# Binding a long helix: a minibinder for a Lactobacillus secretion protein

How does a small protein hold on to a long helix whose chemistry changes along its length? The site on this type II secretion system protein from Lactobacillus begins with oily side chains, continues through a mixture of polar, charged and nonpolar ones, and ends beside a short strand. A binder has to cover nonpolar surface without leaving buried polar groups short of partners.

The target sequence: MALAIACIALTTTVQICSQIRAIQQAEAYRADNALASYMLKQTKEPTVIVHDHRYHLTKNGDLYDEKTKQICPLK

The starting binder, 93 residues long, meets it with two helices: EFLFLFFLFFRKRQKRIIKKIKKILRKILEEFEKKIKKIVKKVIEEIKKKKKKGKKSKKEVKISKQKLAQKISDEFRKKLNEAVEKIIASALL

Modelled complex:
Amino acid sequence: MALAIACIALTTTVQICSQIRAIQQAEAYRADNALASYMLKQTKEPTVIVHDHRYHLTKNGDLYDEKTKQICPLK
Amino acid sequence: EFLFLFFLFFRKRQKRIIKKIKKILRKILEEFEKKIKKIVKKVIEEIKKKKKKGKKSKKEVKISKQKLAQKISDEFRKKLNEAVEKIIASALL
């Protein structure tokens, strides 16, 4: 009984920490996207580099991440 | 039977913690977005003044802008990590 409860508690602890770090990474990336978008709009520079990702604005005004080759969601 | 109930209890607790951390981190992101607009605008105007007076070349202005972006991103990531560590500590009792 006690061993099984300890295993459940340990497993759930590992799962929650993993989920928290994933959310942290996603929020950090969204912040980088917002920063890059604002800097490109204000500076009229063709590209900006934030944390090893290179960004530019498309013709539609969307933010493009050249490293992932995807359009970034600006929410 | 008792193990299943413990599993459901921990799952419900886990969902509450995740909901709380999403809320806190979203608030931090919103505050960051407001600060970005103010800081970037002020620093870019300062850089423009130095370029206009001939104190900085076009290459130096570009490097200064890149350093600003990196500094702001580093500062935000630090604040996120501090917030996450606080929540993890309080949530784990």
């Amino acid at each position: 009984m006690a061993l099984a409860i300890a295993c459940i508690a340990l497993t759930t602890t590992v799962q929650i920490c993993s989920q928290i770090r994933a959310i942290q990474q996603a929020e950090a990336y969204r912040a980088d996207n917002a920063l890059a978008s604002y800097m490109l709009k204000q500076t009229k520079e063709p590209t900006v580099i934030v944390h090893d990702h290179r960004y530019h604005l498309t013709k539609n005004g969307d933010l493009y991440d050249e490293k992932t080759k995807q359009i970034c969601p600006l929410k | 039977e008792f193990l299943f109930l413990f599993f459901l209890f921990f799952r419900k607790r886990q969902k509450r913690i995740i909901k709380k951390i999403k809320k806190i981190l979203r608030k931090i992101l919103e505050e960051f977005e407001k600060k970005i607009k103010k800081i970037v605008k002020k620093v870019i105007e300062e850089i423009k003044k130095k370029k206009k007076k001939g104190k900085k070349s076009k290459k130096e202005v570009k490097i200064s802008k890149q350093k600003l972006a990196q500094k702001i991103s580093d500062e935000f990531r630090k604040k996120l990590n501090e917030a996450v560590e606080k929540i993890i500590a309080s949530a784990l009792l």

Every structure and outcome here reflects how a prediction model sees the interface, and none comes from an experiment. Each mutant is compared with its parent, the best design so far.

## The ends of the site and its charged patches

What happens with F2I+I44Q, at opposite ends of the binder's first helix? Predicted binding is essentially unchanged, and the parent stays. Isoleucine rests against target M1 as phenylalanine did, while Q44 only grazes target T43. A few contacts appear elsewhere, so either these positions are forgiving or small gains offset the loss.

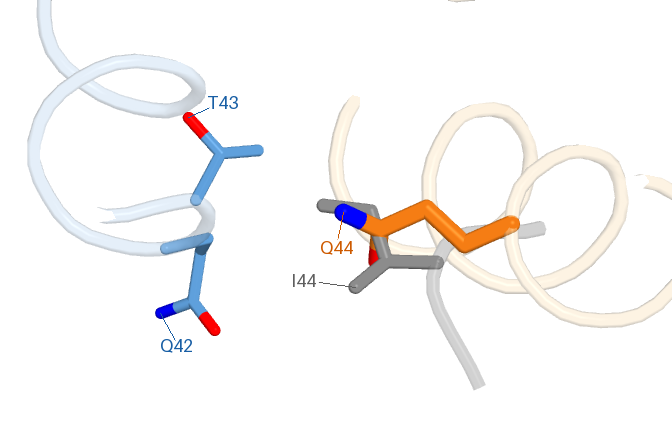
Binder I44Q beside target Q42 and T43, with the old side chain gray, the new one orange and target residues blue. In every panel, a dashed line is a polar contact in that particular model; the text follows the consensus of the predictions, so the two can differ.

How about F2V+Q14Y+E33M, all in the first helix? The combination is predicted to be tolerated, with no gain to keep. V2 loses steady contact with the target, and M33 meets target A34 as glutamate did. Y14 trades a hydrogen bond to target Q19 for packing against Q15, suggesting that this bond is replaceable.

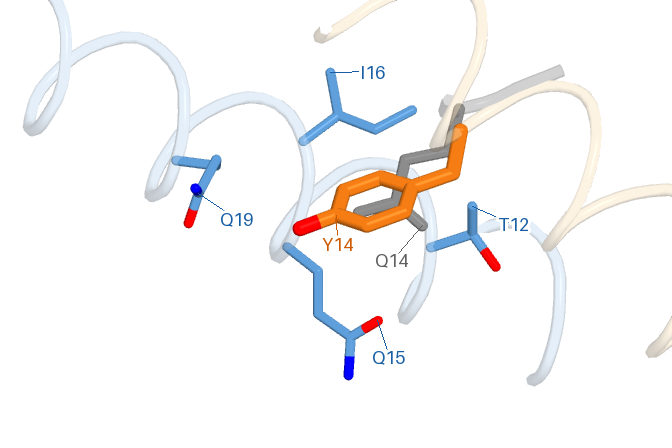
Binder Q14Y with target T12, Q15, I16 and Q19.

What does rearranging charges with K22E+K65R+L80R do? Predicted binding is sharply reduced, and the model cannot place the binder reliably. In the parent, K22 lies against target I23, K65 pairs with target E45, and L80 covers target E27 and A28. Putting a charge in place of that leucine may be costly, but the mutations cannot be judged separately.

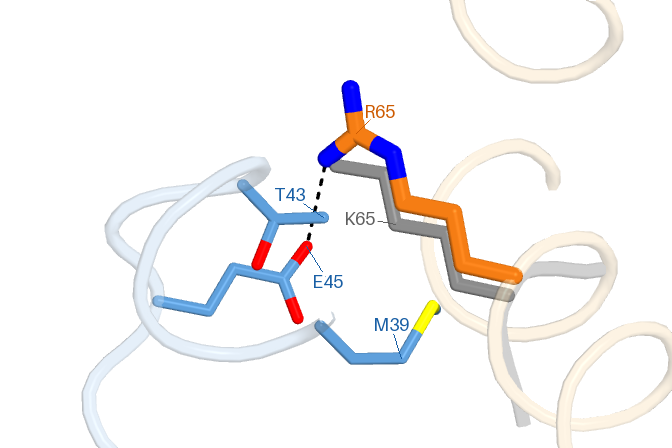
Binder K65R near target M39, T43 and E45.

And I17W+R77I, one mutation in each helix? This mutant is less likely to bind, by the model, and its position on the target is uncertain. Isoleucine cannot reproduce R77's salt bridge to target D32 or its hydrogen bond to target H51. Tryptophan might also crowd target I16, so either change could be responsible.

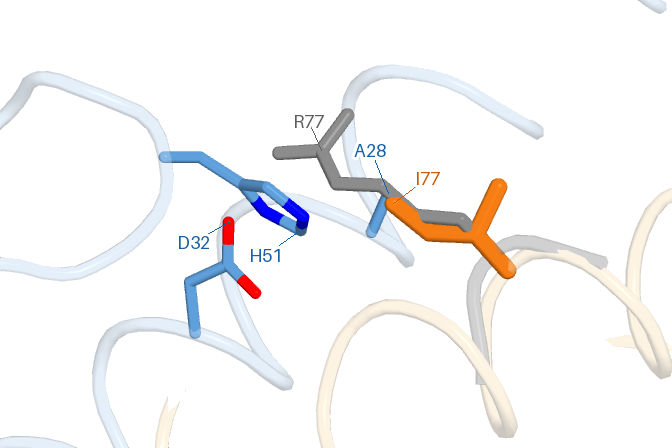
Binder R77I with target A28, D32 and H51.

## The middle of the target helix

Where does L29G+I36W+Q70N lead? The modelled interaction gets stronger, and this mutant becomes the parent. Binder I36 reached only target L35, whereas the broad tryptophan ring spans A34, L35 and Y38. G29 gives up contact with target R30 and A31, while N70 keeps the hydrogen bond to the backbone of target H51. Wider nonpolar coverage by W36 is a plausible explanation, though it is not tested alone.

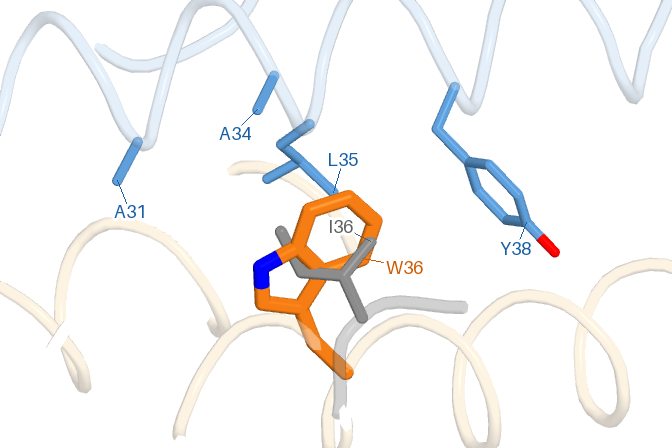
Binder I36W with target A31, A34, L35 and Y38.

What would you expect from K37F+L80Y+V84E? It is predicted to be very damaging, and no dependable arrangement of the complex emerges. The parent's K37 touches target Y38, L80 lies across target Q24, E27 and A28, and V84 sits against target I20 and Q24. A carboxylate beside an isoleucine could be expensive to strip of water, and tyrosine may be too bulky at position 80.

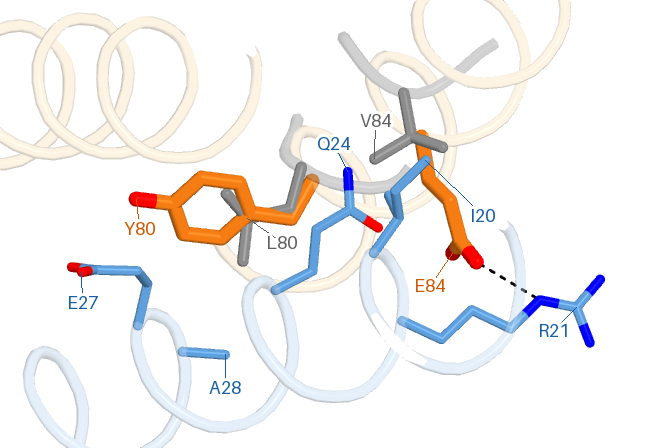
Binder V84E and L80Y with target I20, R21, Q24, E27 and A28.

How does N70V+F76Y fare in the second helix? Predicted binding is reduced. Valine has no side-chain amide, and the hydrogen bond to the backbone of target H51 disappears. Tyrosine keeps the ring's contacts with target A28 and A31, but brings a hydroxyl to these nonpolar residues. Either could contribute.

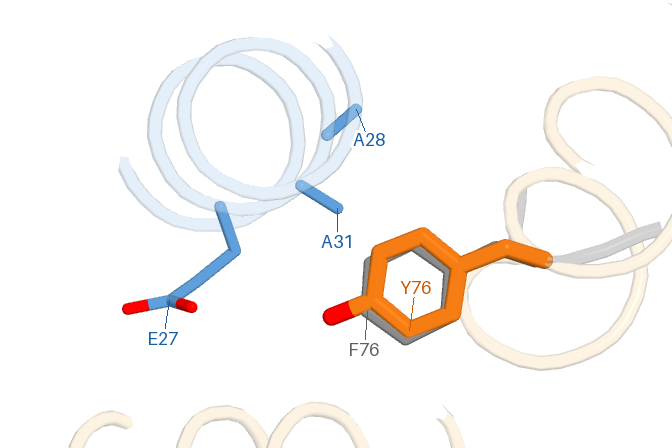
Binder F76Y beside target E27, A28 and A31.

Suppose the mutations are I44H+V84Q: what then? The modelled interaction gets much weaker. H44 still touches target Q42 and T43, and Q84 keeps target I20 while adding a hydrogen bond to Q24. The contacts alone do not explain so large a drop. Perhaps partly burying polar groups costs more than the new bond repays.

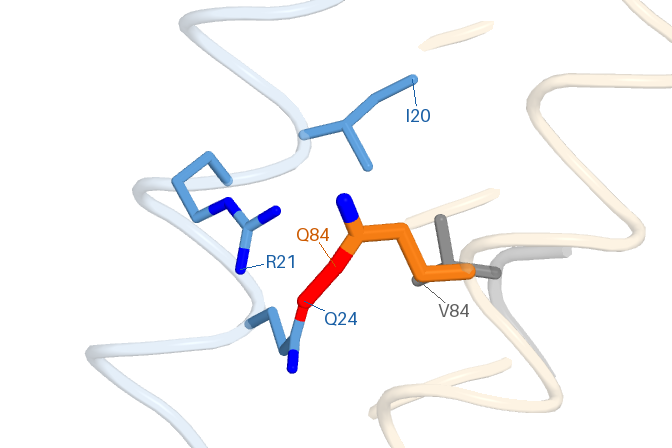
Binder V84Q with target I20, R21 and Q24.

## Along the flanks of the interface

What comes of Q14K+K56I? Predicted binding is improved, and both mutations are carried forward. K14 stays against target I16 but hydrogen bonds to Q15 in place of Q19. Lysine suits such a mixed surface, with a hydrocarbon stem and a polar tip. Binder position 56 lies in a loop with no lasting target contact before or after, although an indirect contribution remains possible.

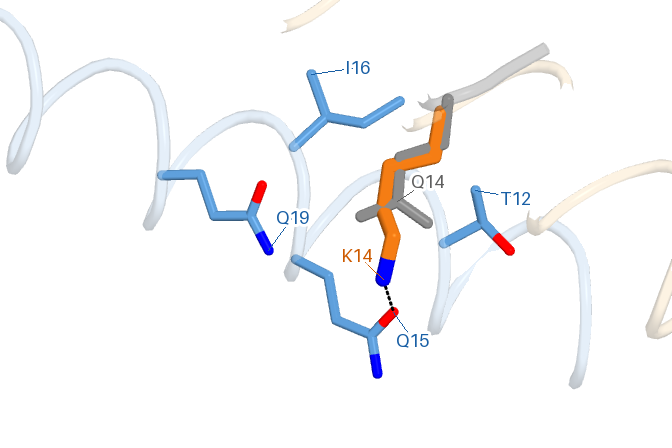
Binder Q14K with target T12, Q15, I16 and Q19.

What is the effect of F7H+K27Q in the first helix? By the model, the mutant is about as likely to bind as its parent, which is retained. Histidine settles against target I8, which phenylalanine only brushed, and position 27 makes no steady contact either way. An added contact need not bring a predicted advantage.

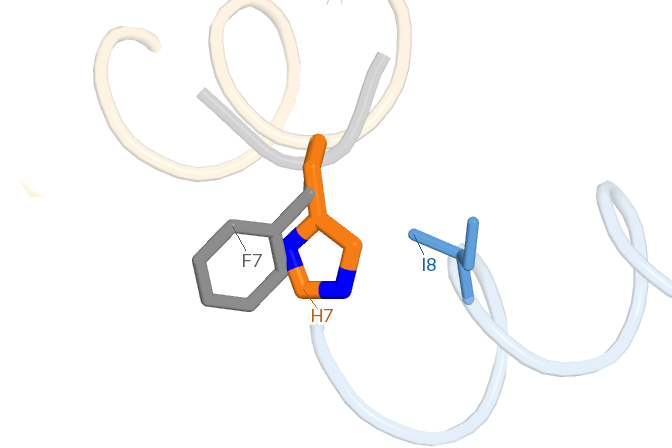
Binder F7H beside target I8.

What if two lysines are replaced, in K22R+K65L? The pair is predicted to be advantageous and gives the new parent. R22 keeps the contact with target I23. L65 loses the salt bridge to target E45 but stays against T43, and nearby binder L68 now reaches target M39. Nonpolar packing may be worth more here than an ion pair that competes with water.

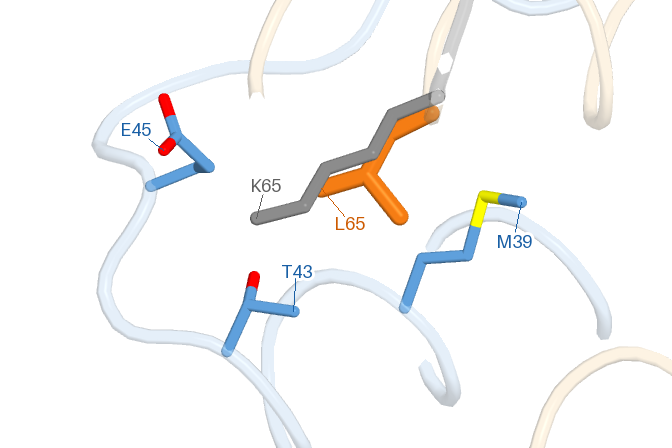
Binder K65L near target M39, T43 and E45.

How does the second helix respond to K62M+F76T? Predicted binding holds about level, so the parent stands. M62 makes fuller contact with target E45, while T76 loses target A28 and scarcely reaches A31. The aromatic ring seems dispensable in this combination, though gains elsewhere, including a hydrogen bond from binder N70 to the backbone of target H51, may compensate.

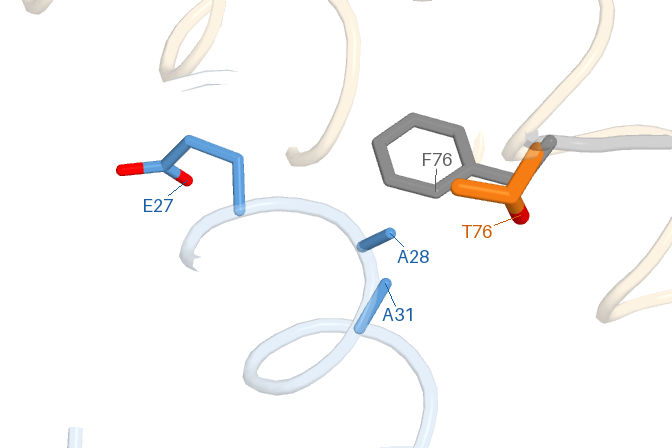
Binder F76T beside target E27, A28 and A31.

## Around target L35, M39 and the strand

What follows from exchanging nonpolar residues in W36I+V40I+I44L? The modelled interaction gets weaker. I36 keeps target L35 but lets go of A34 and Y38. I40 adds a contact with target L35, while L44 loses target T43. The extra reach at position 40 apparently does not make up for the coverage lost around it.

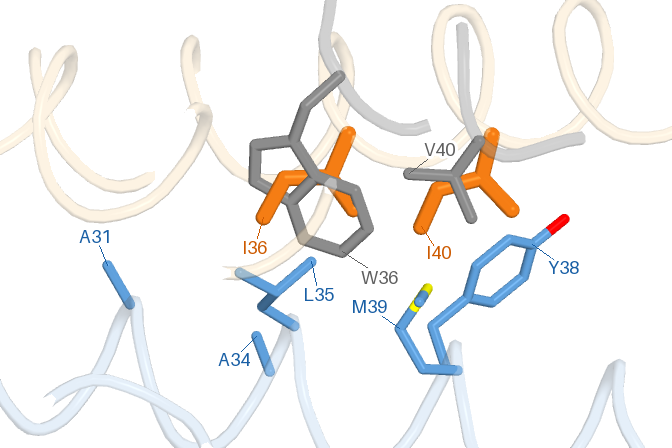
Binder V40I and W36I with target A31, A34, L35, Y38 and M39.

What about Q66M+A69W+V84T? The model finds this mutant far less likely to bind. W69 reaches target L35, M39 and V48 and hydrogen bonds to the backbone of I49. However, M66 loses glutamine's hold on that strand, and binder L68 leaves target M39. T84 retains valine's contacts and adds a hydrogen bond to target Q24. Crowding at 69, polarity at 84 and the loss of Q66 are all candidate causes.

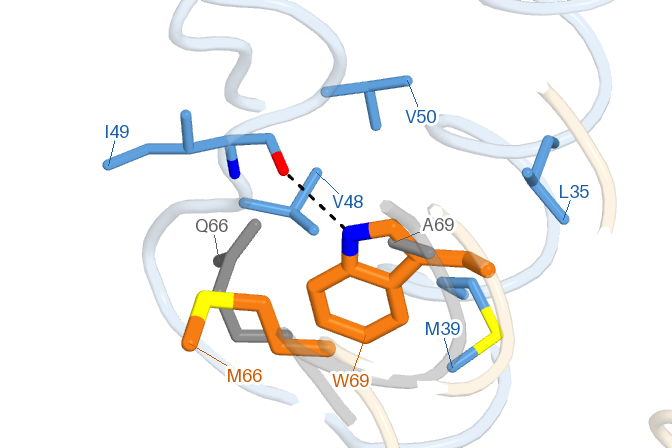
Binder A69W and Q66M with target L35, M39, V48, I49 and V50.

How does W36M+S73H compare? Predicted binding is reduced. Methionine covers target A34 and L35 but misses Y38. H73 hydrogen bonds to target D32 and H51, yet binder R77 loses its salt bridge to the former and its packing against the latter. Histidine may be gaining partners at its neighbour's expense.

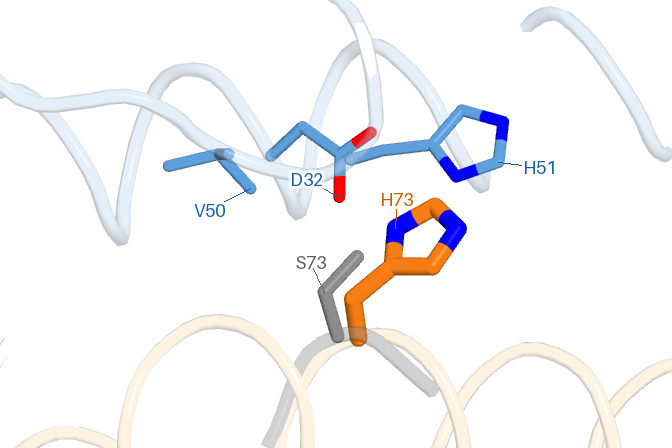
Binder S73H with target D32, V50 and H51.

What is your guess for W36I+Q66T+N81D? These mutations are predicted to be damaging. Position 36 again retreats to target L35 alone, and the shorter T66 loses the hydrogen bond to the backbone of target I49. D81 keeps its bond to target Q24 but loses the one to R21, despite their opposite charges. Any of these losses could matter.

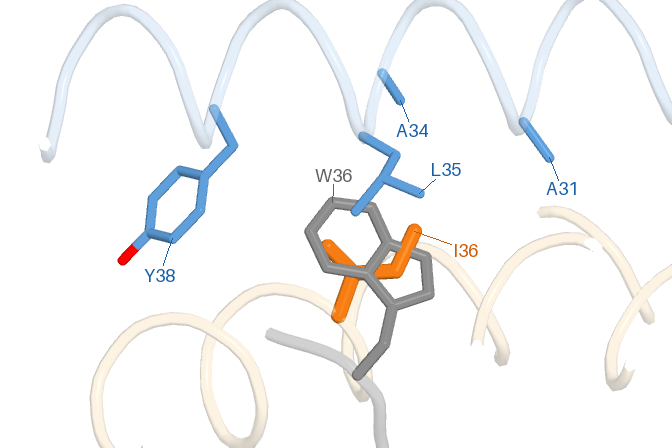
Binder W36I with target A31, A34, L35 and Y38.

Where does R26Q+L68V+A69F leave the design? The modelled interaction becomes far weaker. Q26 gives up arginine's salt bridge to target E27, and V68 falls short of target M39. F69 touches target L35 as well as M39, but binder K37 loses target Y38. As with tryptophan, a large ring at 69 may disturb the fit, though it too comes with other mutations.

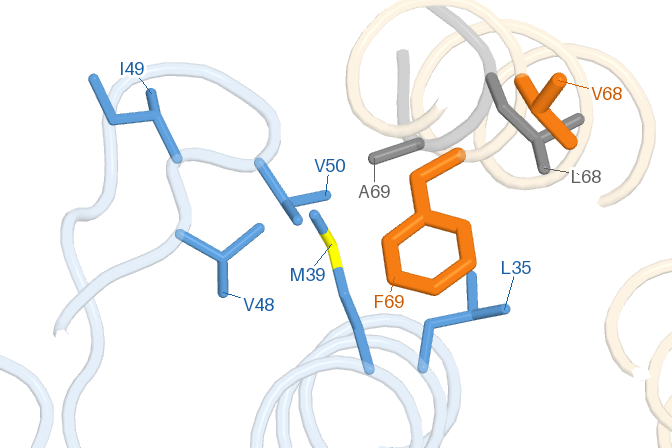
Binder A69F and L68V with target L35, M39, V48, I49 and V50.

## The whole interface

The best design carries Q14K+K22R+L29G+I36W+K56I+K65L+Q70N. Its predicted binding is greatly improved over the start, and the model is confident of its interface.

Its sequence: EFLFLFFLFFRKRKKRIIKKIRKILRKIGEEFEKKWKKIVKKVIEEIKKKKKKGKISKKEVKISLQKLANKISDEFRKKLNEAVEKIIASALL

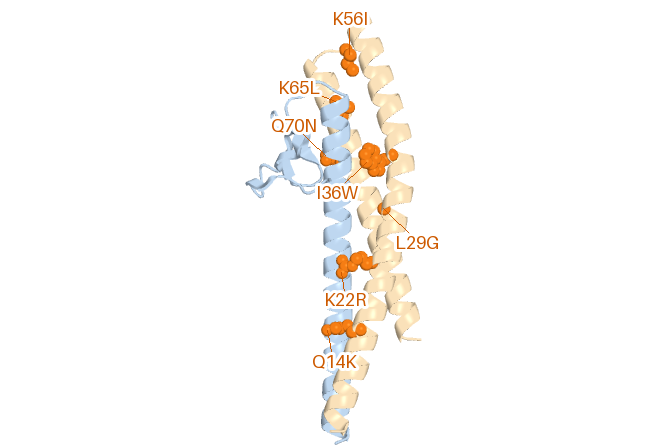
The final complex, with the target pale blue, the binder pale orange and side chains that differ from the start as orange spheres.

So what does this target want? Since mutations always come in groups, preferences at single positions are inferences. The predictions favor a long nonpolar face, with binder F6, F10, I17, I18 and I21 following the target helix from I5 to I20. Further along, they favor a broad aromatic at binder position 36 across target A34, L35 and Y38: every mutant that removes W36 fares worse. Lysine at 14 and leucine at 65 each belong to a favored pair.

In the second helix, the predictions favor compact alanine at 69 against target M39, leucine at 80 against target E27 and A28, and valine at 84 against target I20. Polar side chains belong where they have partners: Q66 with the target strand's backbone, S73 and R77 with target D32, and N81 with target R21 and Q24.

Binder positions 2, 7, 27 and 33 appear more forgiving. The changes to avoid, by these predictions, are large rings at 69, arginine or tyrosine at 80, and polar or charged residues at 84, even when they offer a new hydrogen bond.